# Side-chain substitutions in a minibinder against a DUF7716 domain

A loop tyrosine, flanked by a leucine and several acidic residues, marks the site addressed here on a DUF7716 domain-containing protein from Gammaproteobacteria. A 74-residue minibinder meets this surface with its first and third helices. All structures and outcomes are computed predictions, not measurements.

Target: MSFEIGKGISLKEHIQRCIRGDTHSEWMIFSGIDLTLDMLVFPVYLDVCDLYSDEYGEIEDQVLSQGDGYGNLLNEDQLLDIVNNLLSQRHNYTDKELEAALNYYSRYDTFIEL

Starting binder: MDERFEKIKSRAVKIFRQPVKSAGGRADKIIEYIEMIEATDDMDELKELIDEAIPVYLPLREQLRAEREEAFQQ

Each round makes substitutions in the working design, the best binder so far, and is judged against it.

## 1. K14Y + R61I

Binder K14, in helix 1, lies against target W27 and hydrogen-bonds to the N72 backbone; R61, in helix 3, grazes target E26 and D77. The pair is predicted to destabilize the complex. Y14 turns to target N72 and N75, and I61 meets D77. Leaving W27 or placing a hydrocarbon beside an acid could each be responsible.

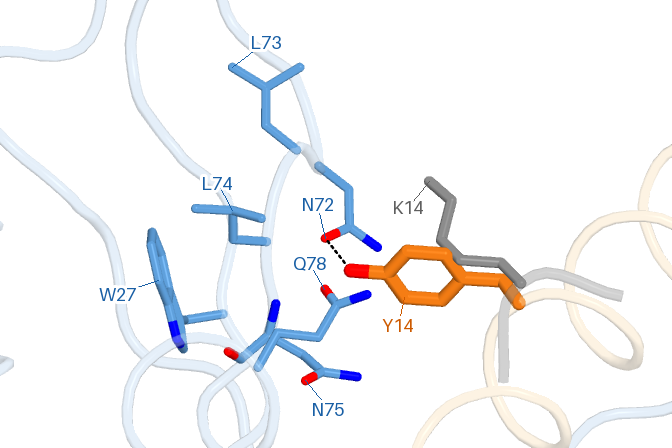
K14Y near target W27, N72 and N75, with the old side chain gray, the new one orange and target residues blue. Each close-up shows one of several predicted models, with close polar atoms joined by dashes; the description keeps to bonds found in a majority of the models.

## 2. Y57W + A71Y

In helix 3, Y57 rests on target V48 and A71 just reaches target N84. Predicted binding is reduced. W57 keeps V48 and Y71 contacts target N84 and L87, so the contacts do not explain the decline.

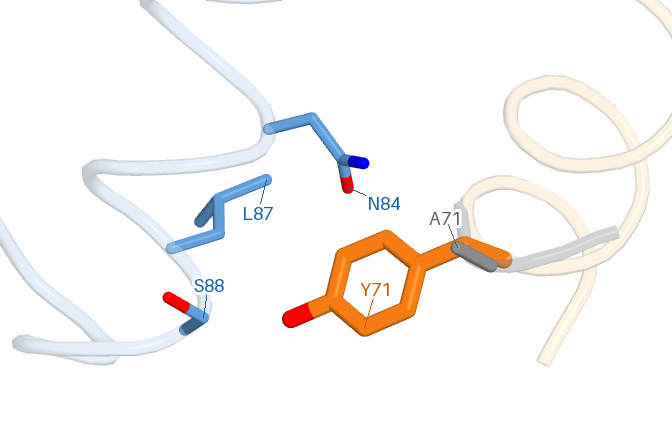
A71Y with target N84, L87 and S88.

## 3. R4K + I15V + F16I + R68Y

Binder R4 bonds to target D54 and the Y52 backbone, I15 touches target L51, and F16 has no regular partner. R68 forms salt bridges with target D77 and D81 and lies along L80 and N84. Predicted binding is essentially unchanged, and the set is not kept. K4 and V15 make only marginal contact, while Y68 preserves the packing and hydrogen-bonds to target D81, perhaps standing in for arginine.

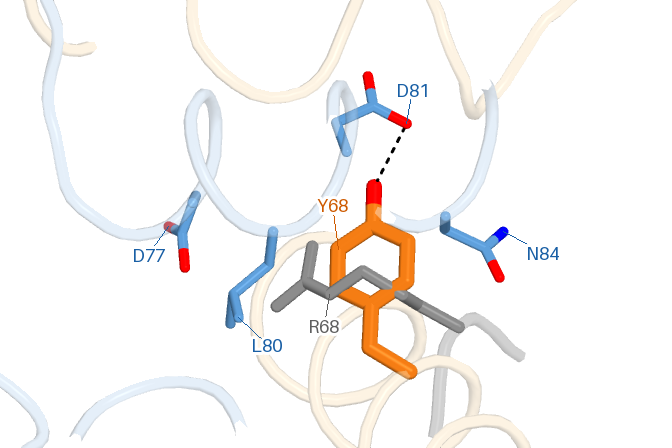
R68Y with target D77, L80, D81 and N84.

## 4. K7R

K7, in helix 1, forms a salt bridge with target D61. The substitution leaves predicted binding about the same and is not adopted. R7 keeps the bridge and adds a hydrogen bond to the target G57 backbone, without evident benefit.

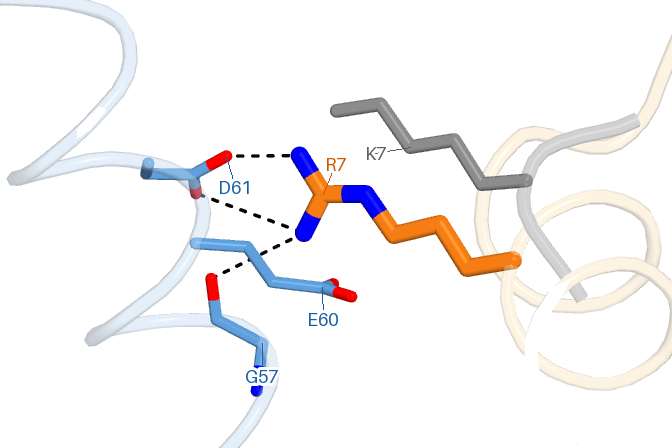
K7R with target G57, E60 and D61.

## 5. A12I + F72Y

Binder A12 sits at the edge of target L51, and F72 covers target L80, V83, N84 and L87. Predicted binding is reduced, and the variant cannot be placed reliably. Crowding at position 12 or a hydroxyl on a largely nonpolar patch might be the cause.

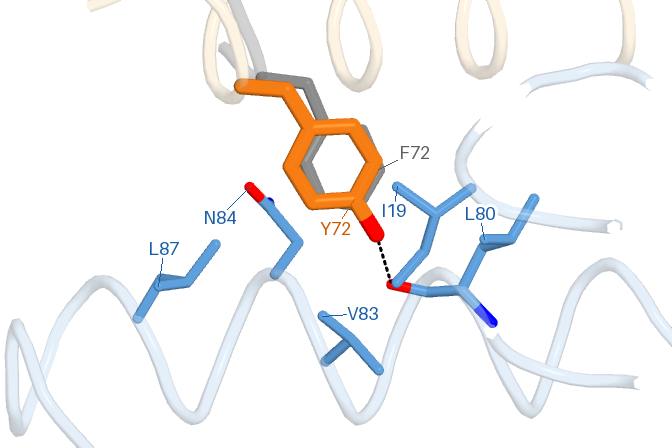
F72Y with target L80, V83, N84 and L87.

## 6. R11H + R68Q

R11, in helix 1, lies across target L51 and Y56, bonds to the L51 backbone and pairs with E60. Binder R68 bridges target D77 and D81. Together the substitutions are predicted to destabilize the complex severely. No dependable arrangement emerges; shortening both side chains plausibly sacrifices packing and charge pairing at once.

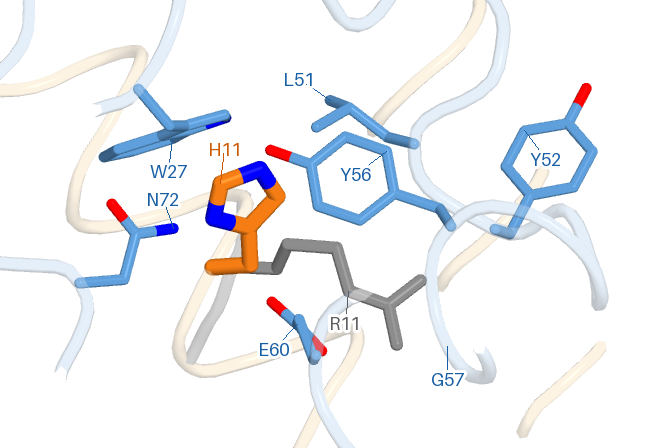
R11H, laid onto the earlier design's pose, with target L51, Y56 and E60.

## 7. R11F

Here R11 alone, the partner of target L51, Y56 and E60, is replaced. Predicted binding holds steady, and arginine stays. F11 gives up the polar bonds but still covers target L51 and Y56, and binder I50 gains L51. Nonpolar contact apparently can compensate for the lost charge.

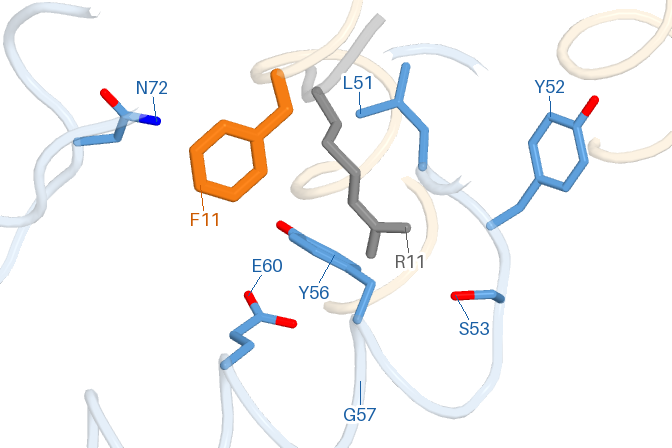
R11F with target L51, Y56 and E60.

## 8. F16L + K21E + I50V + R68K

Binder F16 lacks a regular partner, K21 skirts target D109 and F111, I50 touches target Y52, and R68 pairs with target D77 and D81. The combination lowers predicted binding and leaves the binder's placement uncertain. E21 may repel target D109, and lysine may not reproduce arginine's contacts, but neither effect is isolated.

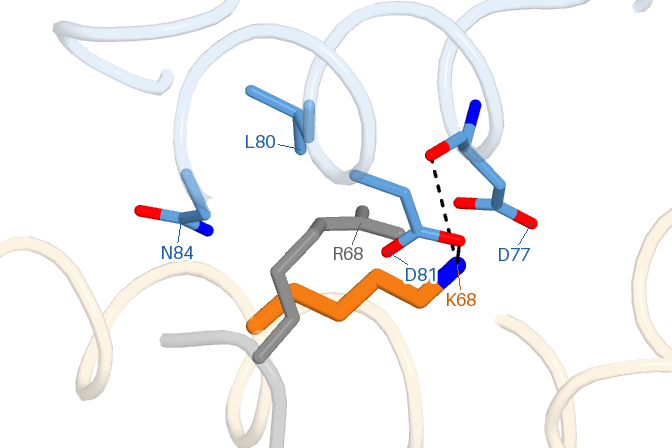
R68K with target D77, L80, D81 and N84.

## 9. L58Y + R68A

In helix 3, L58 brushes target V48, while R68 spans target D77 to N84. These substitutions are predicted to destabilize the complex. The resulting geometry is unreliable. Alanine can supply neither the reach nor the charge of R68, although Y58 may also contribute.

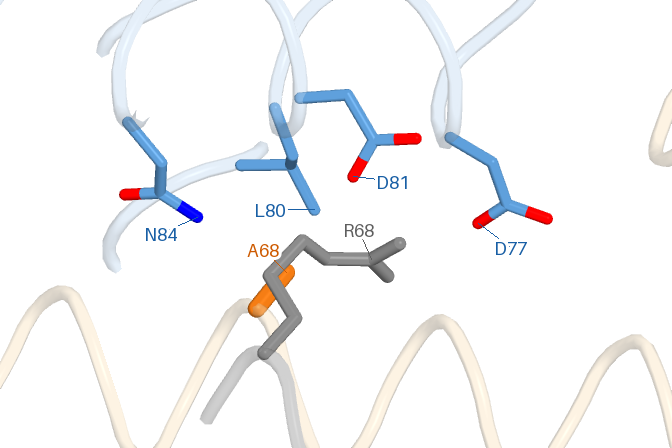
R68A with target D77, L80, D81 and N84.

## 10. R4W + L58P

Binder R4 engages target D54 and the Y52 backbone, and L58 lies at the margin of target V48. Predicted binding is sharply reduced, with no trustworthy docking. Proline probably disrupts helix 3, and tryptophan cannot form the salt bridge.

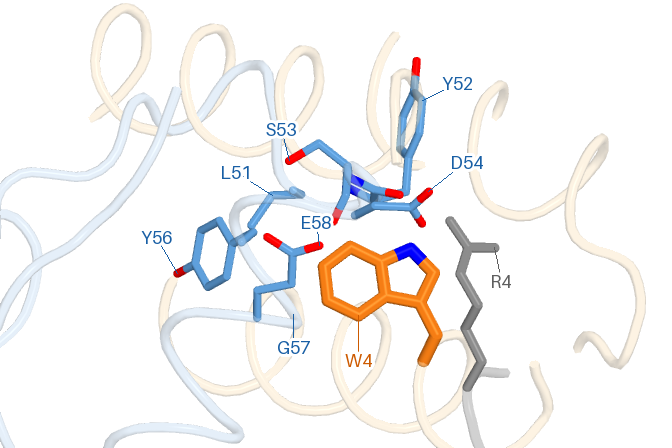
R4W, laid onto the earlier design's pose, with target Y52, S53 and D54.

## 11. I50W

I50, in helix 3, leans on target Y52. Tryptophan makes no appreciable difference to predicted binding and is not retained. W50 reaches target L51, Y52 and the V48 backbone, but binder R4 loses its bond to the Y52 backbone, possibly offsetting the gain.

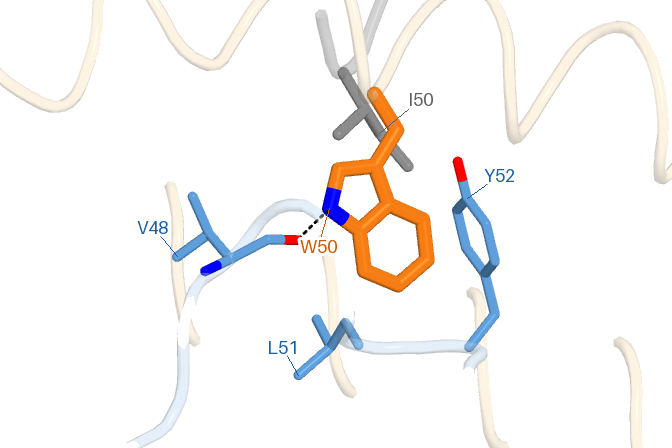
I50W with target V48, L51 and Y52.

## 12. R68M

Binder R68, which pairs with target D77 and D81 and lies along L80 and N84, is now changed alone. Predicted binding is reduced, and the pose becomes uncertain. Methionine offers length but no hydrogen-bond donor. Given that tyrosine was tolerated in round 3, the position seems to need bulk together with a well-placed donor.

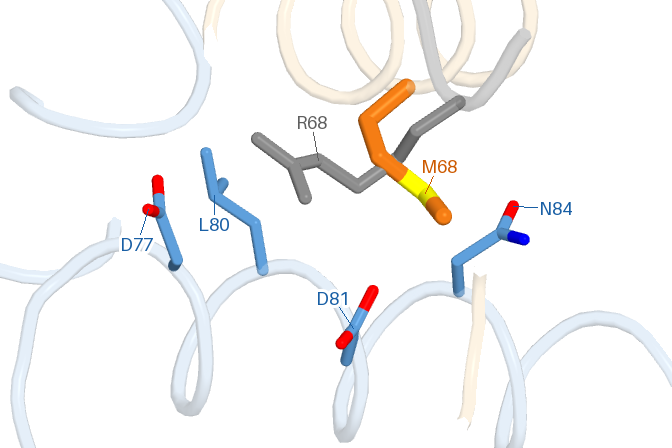
R68M with target D77, L80, D81 and N84.

## 13. K14M

Binder K14 touches target W27 and bonds to the N72 backbone. Methionine is predicted to stabilize the complex, and this variant becomes the working design. M14 gives up the hydrogen bond and nestles against target W27 and L73. Elsewhere, binder R65 trades target E26 for S25. A flexible nonpolar chain probably suits this hydrophobic spot, whereas the tyrosine of round 1 turned away from W27.

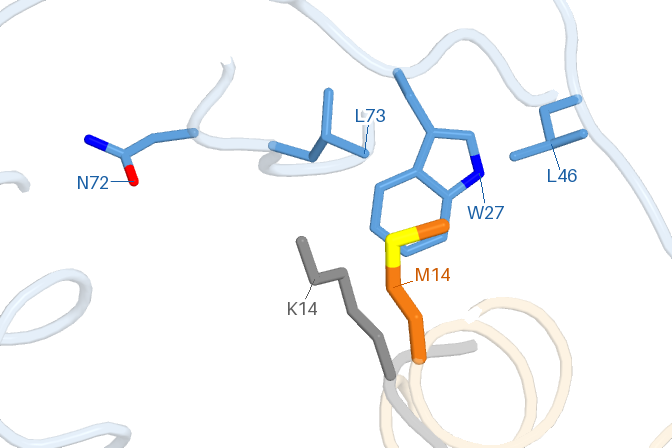
K14M with target W27, N72 and L73.

## 14. K47H

K47, in helix 3, rests against target Y52. Predicted binding is about unchanged, so lysine remains. H47 makes the same contact, suggesting that it does not depend on a full positive charge.

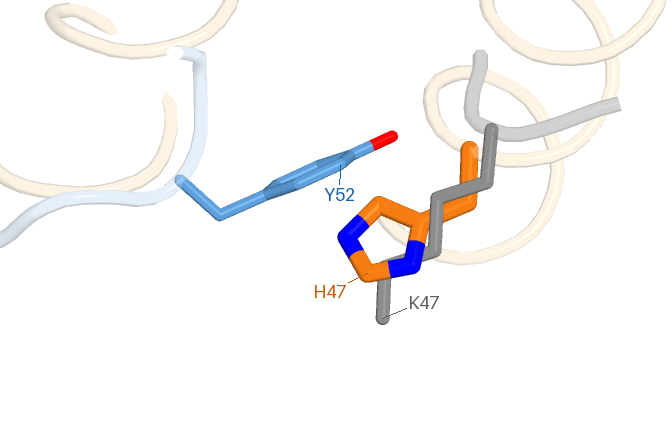
K47H with target Y52.

## 15. K7R + V20R

In helix 1, K7 pairs with target D61 and V20 has no lasting target contact. Predicted binding is improved, and both substitutions are carried forward. R7 engages target E60, D61 and the G57 backbone, while R20 forms a salt bridge with target D109. Since K7R alone was neutral in round 4, the new bridge is the likelier source, though that test preceded K14M and V20R is never tried alone.

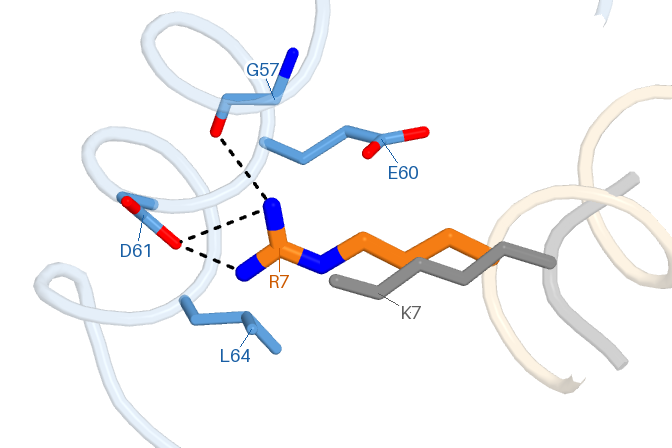
K7R with target G57, E60 and D61.

## 16. Q18N + K21F + I50V + Y57M

Binder Q18 contacts target D77 and Q78, and K21 contacts target D109. I50 now only skims target L51 and Y52, and Y57 rests on target V48. The set is predicted to destabilize the complex. F21 finds target F111 and V50 meets L51, but N18 has no regular partner, M57 largely withdraws from V48, and binder I15 loses L51. These losses may outweigh the gains.

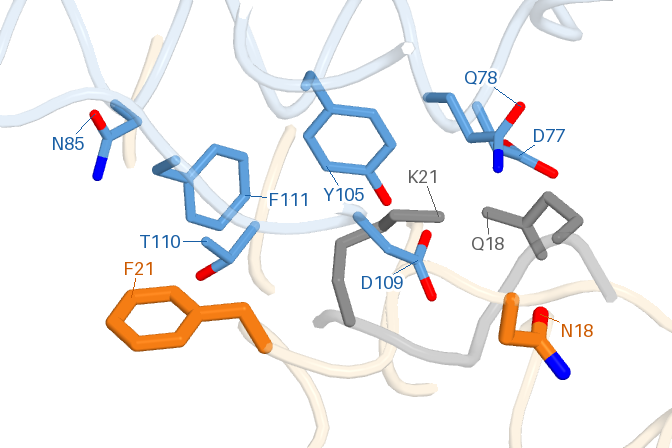
Q18N + K21F with target D77, Q78, D109 and F111.

## 17. R7K + R11K + S22R + R65W

Binder R7 and R11 both pair with target E60 and bond to nearby backbone. S22 hydrogen-bonds to target D81, and R65 engages target S25 and D77. Predicted binding falls steeply, and no credible placement is found. Several polar contacts are disturbed together, and R22 may be too large for its position, so no single cause can be assigned.

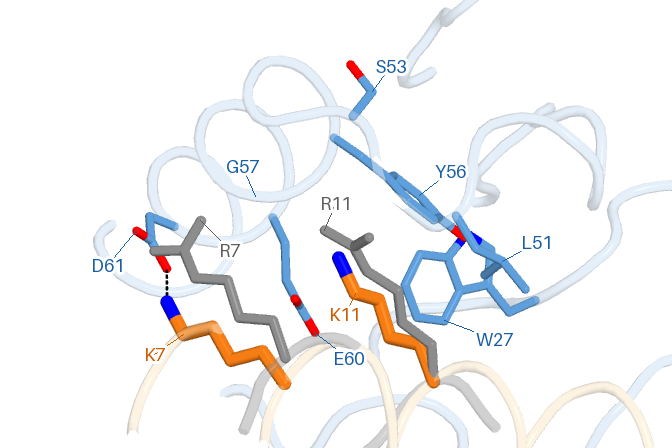
R7K + R11K with target L51, Y56, E60 and D61.

## 18. E6R + Q18S + K21A + F72L

Binder E6 has no regular partner, Q18 touches target D77 and Q78, K21 touches target D109, and F72 lies on target N84 and L87. Predicted binding is greatly improved, and all these substitutions are kept. S18 hydrogen-bonds to target N75 beside W27 and Q78, and A21 sits against target Y105 and F111. Binder I15 gains target W27, and binder R17 pairs with target D109. L72 retains only N84, while R6 makes no steady contact.

Small side chains may let helix 1 settle closer, as the larger N18 and F21 perhaps could not, and R6 may complement the acidic target at a distance. The individual contributions remain unresolved.

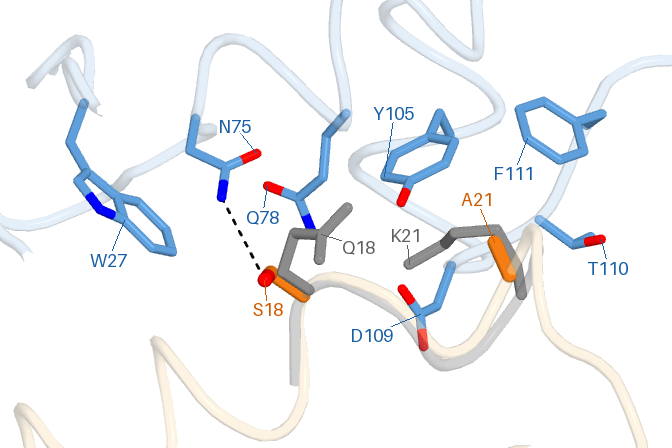
Q18S + K21A with target W27, N75, Q78, Y105 and F111.

## The final design and what the target favors

The best design overall comes from round 18 and carries E6R + K7R + K14M + Q18S + V20R + K21A + F72L. Its interface is confidently modelled, and its predicted binding is far better than that of the starting binder.

Final binder: MDERFRRIKSRAVMIFRSPRASAGGRADKIIEYIEMIEATDDMDELKELIDEAIPVYLPLREQLRAEREEALQQ

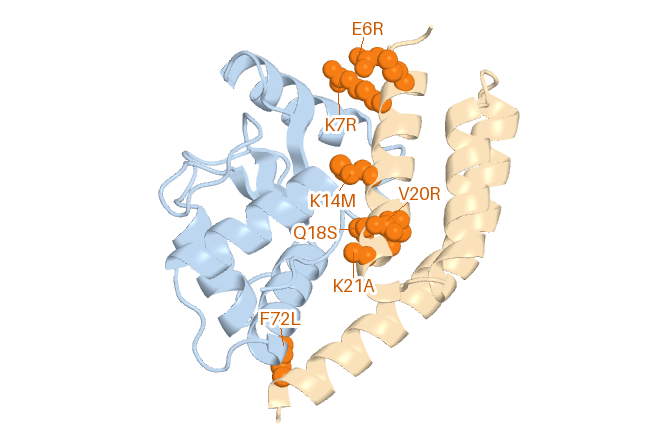
The final complex, with the target pale blue, the binder pale orange and side chains that differ from the start as orange spheres.

The predictions favor a helix 1 with nonpolar contacts in the middle and positive charges on either side. Binder M14 and I15 cover target W27 and its hydrophobic neighbors, and I8 and A12 meet target Y52 and L51. Arginines at binder positions 4, 7, 17 and 20 face target D54, E60, D61 and D109. Position 11 appears to need a side chain that covers target L51 and Y56, either arginine or phenylalanine. Small residues are favored at 18 and 21, on the evidence of a combined change, beside the S22 bond to target D81.

On helix 3, the predictions favor R65 and especially R68 against target D77 and D81, with Y57 on target V48. Positions 47 and 50 tolerate the aromatic replacements tried, and leucine suffices at 72. The clearest thing to avoid is removing the hydrogen-bond donor at 68. Proline within helix 3, glutamate near target D109 and losing several arginine contacts at once also appear unfavorable, though each is seen only alongside other substitutions. Added bulk or extra contacts alone do not ensure better predicted binding.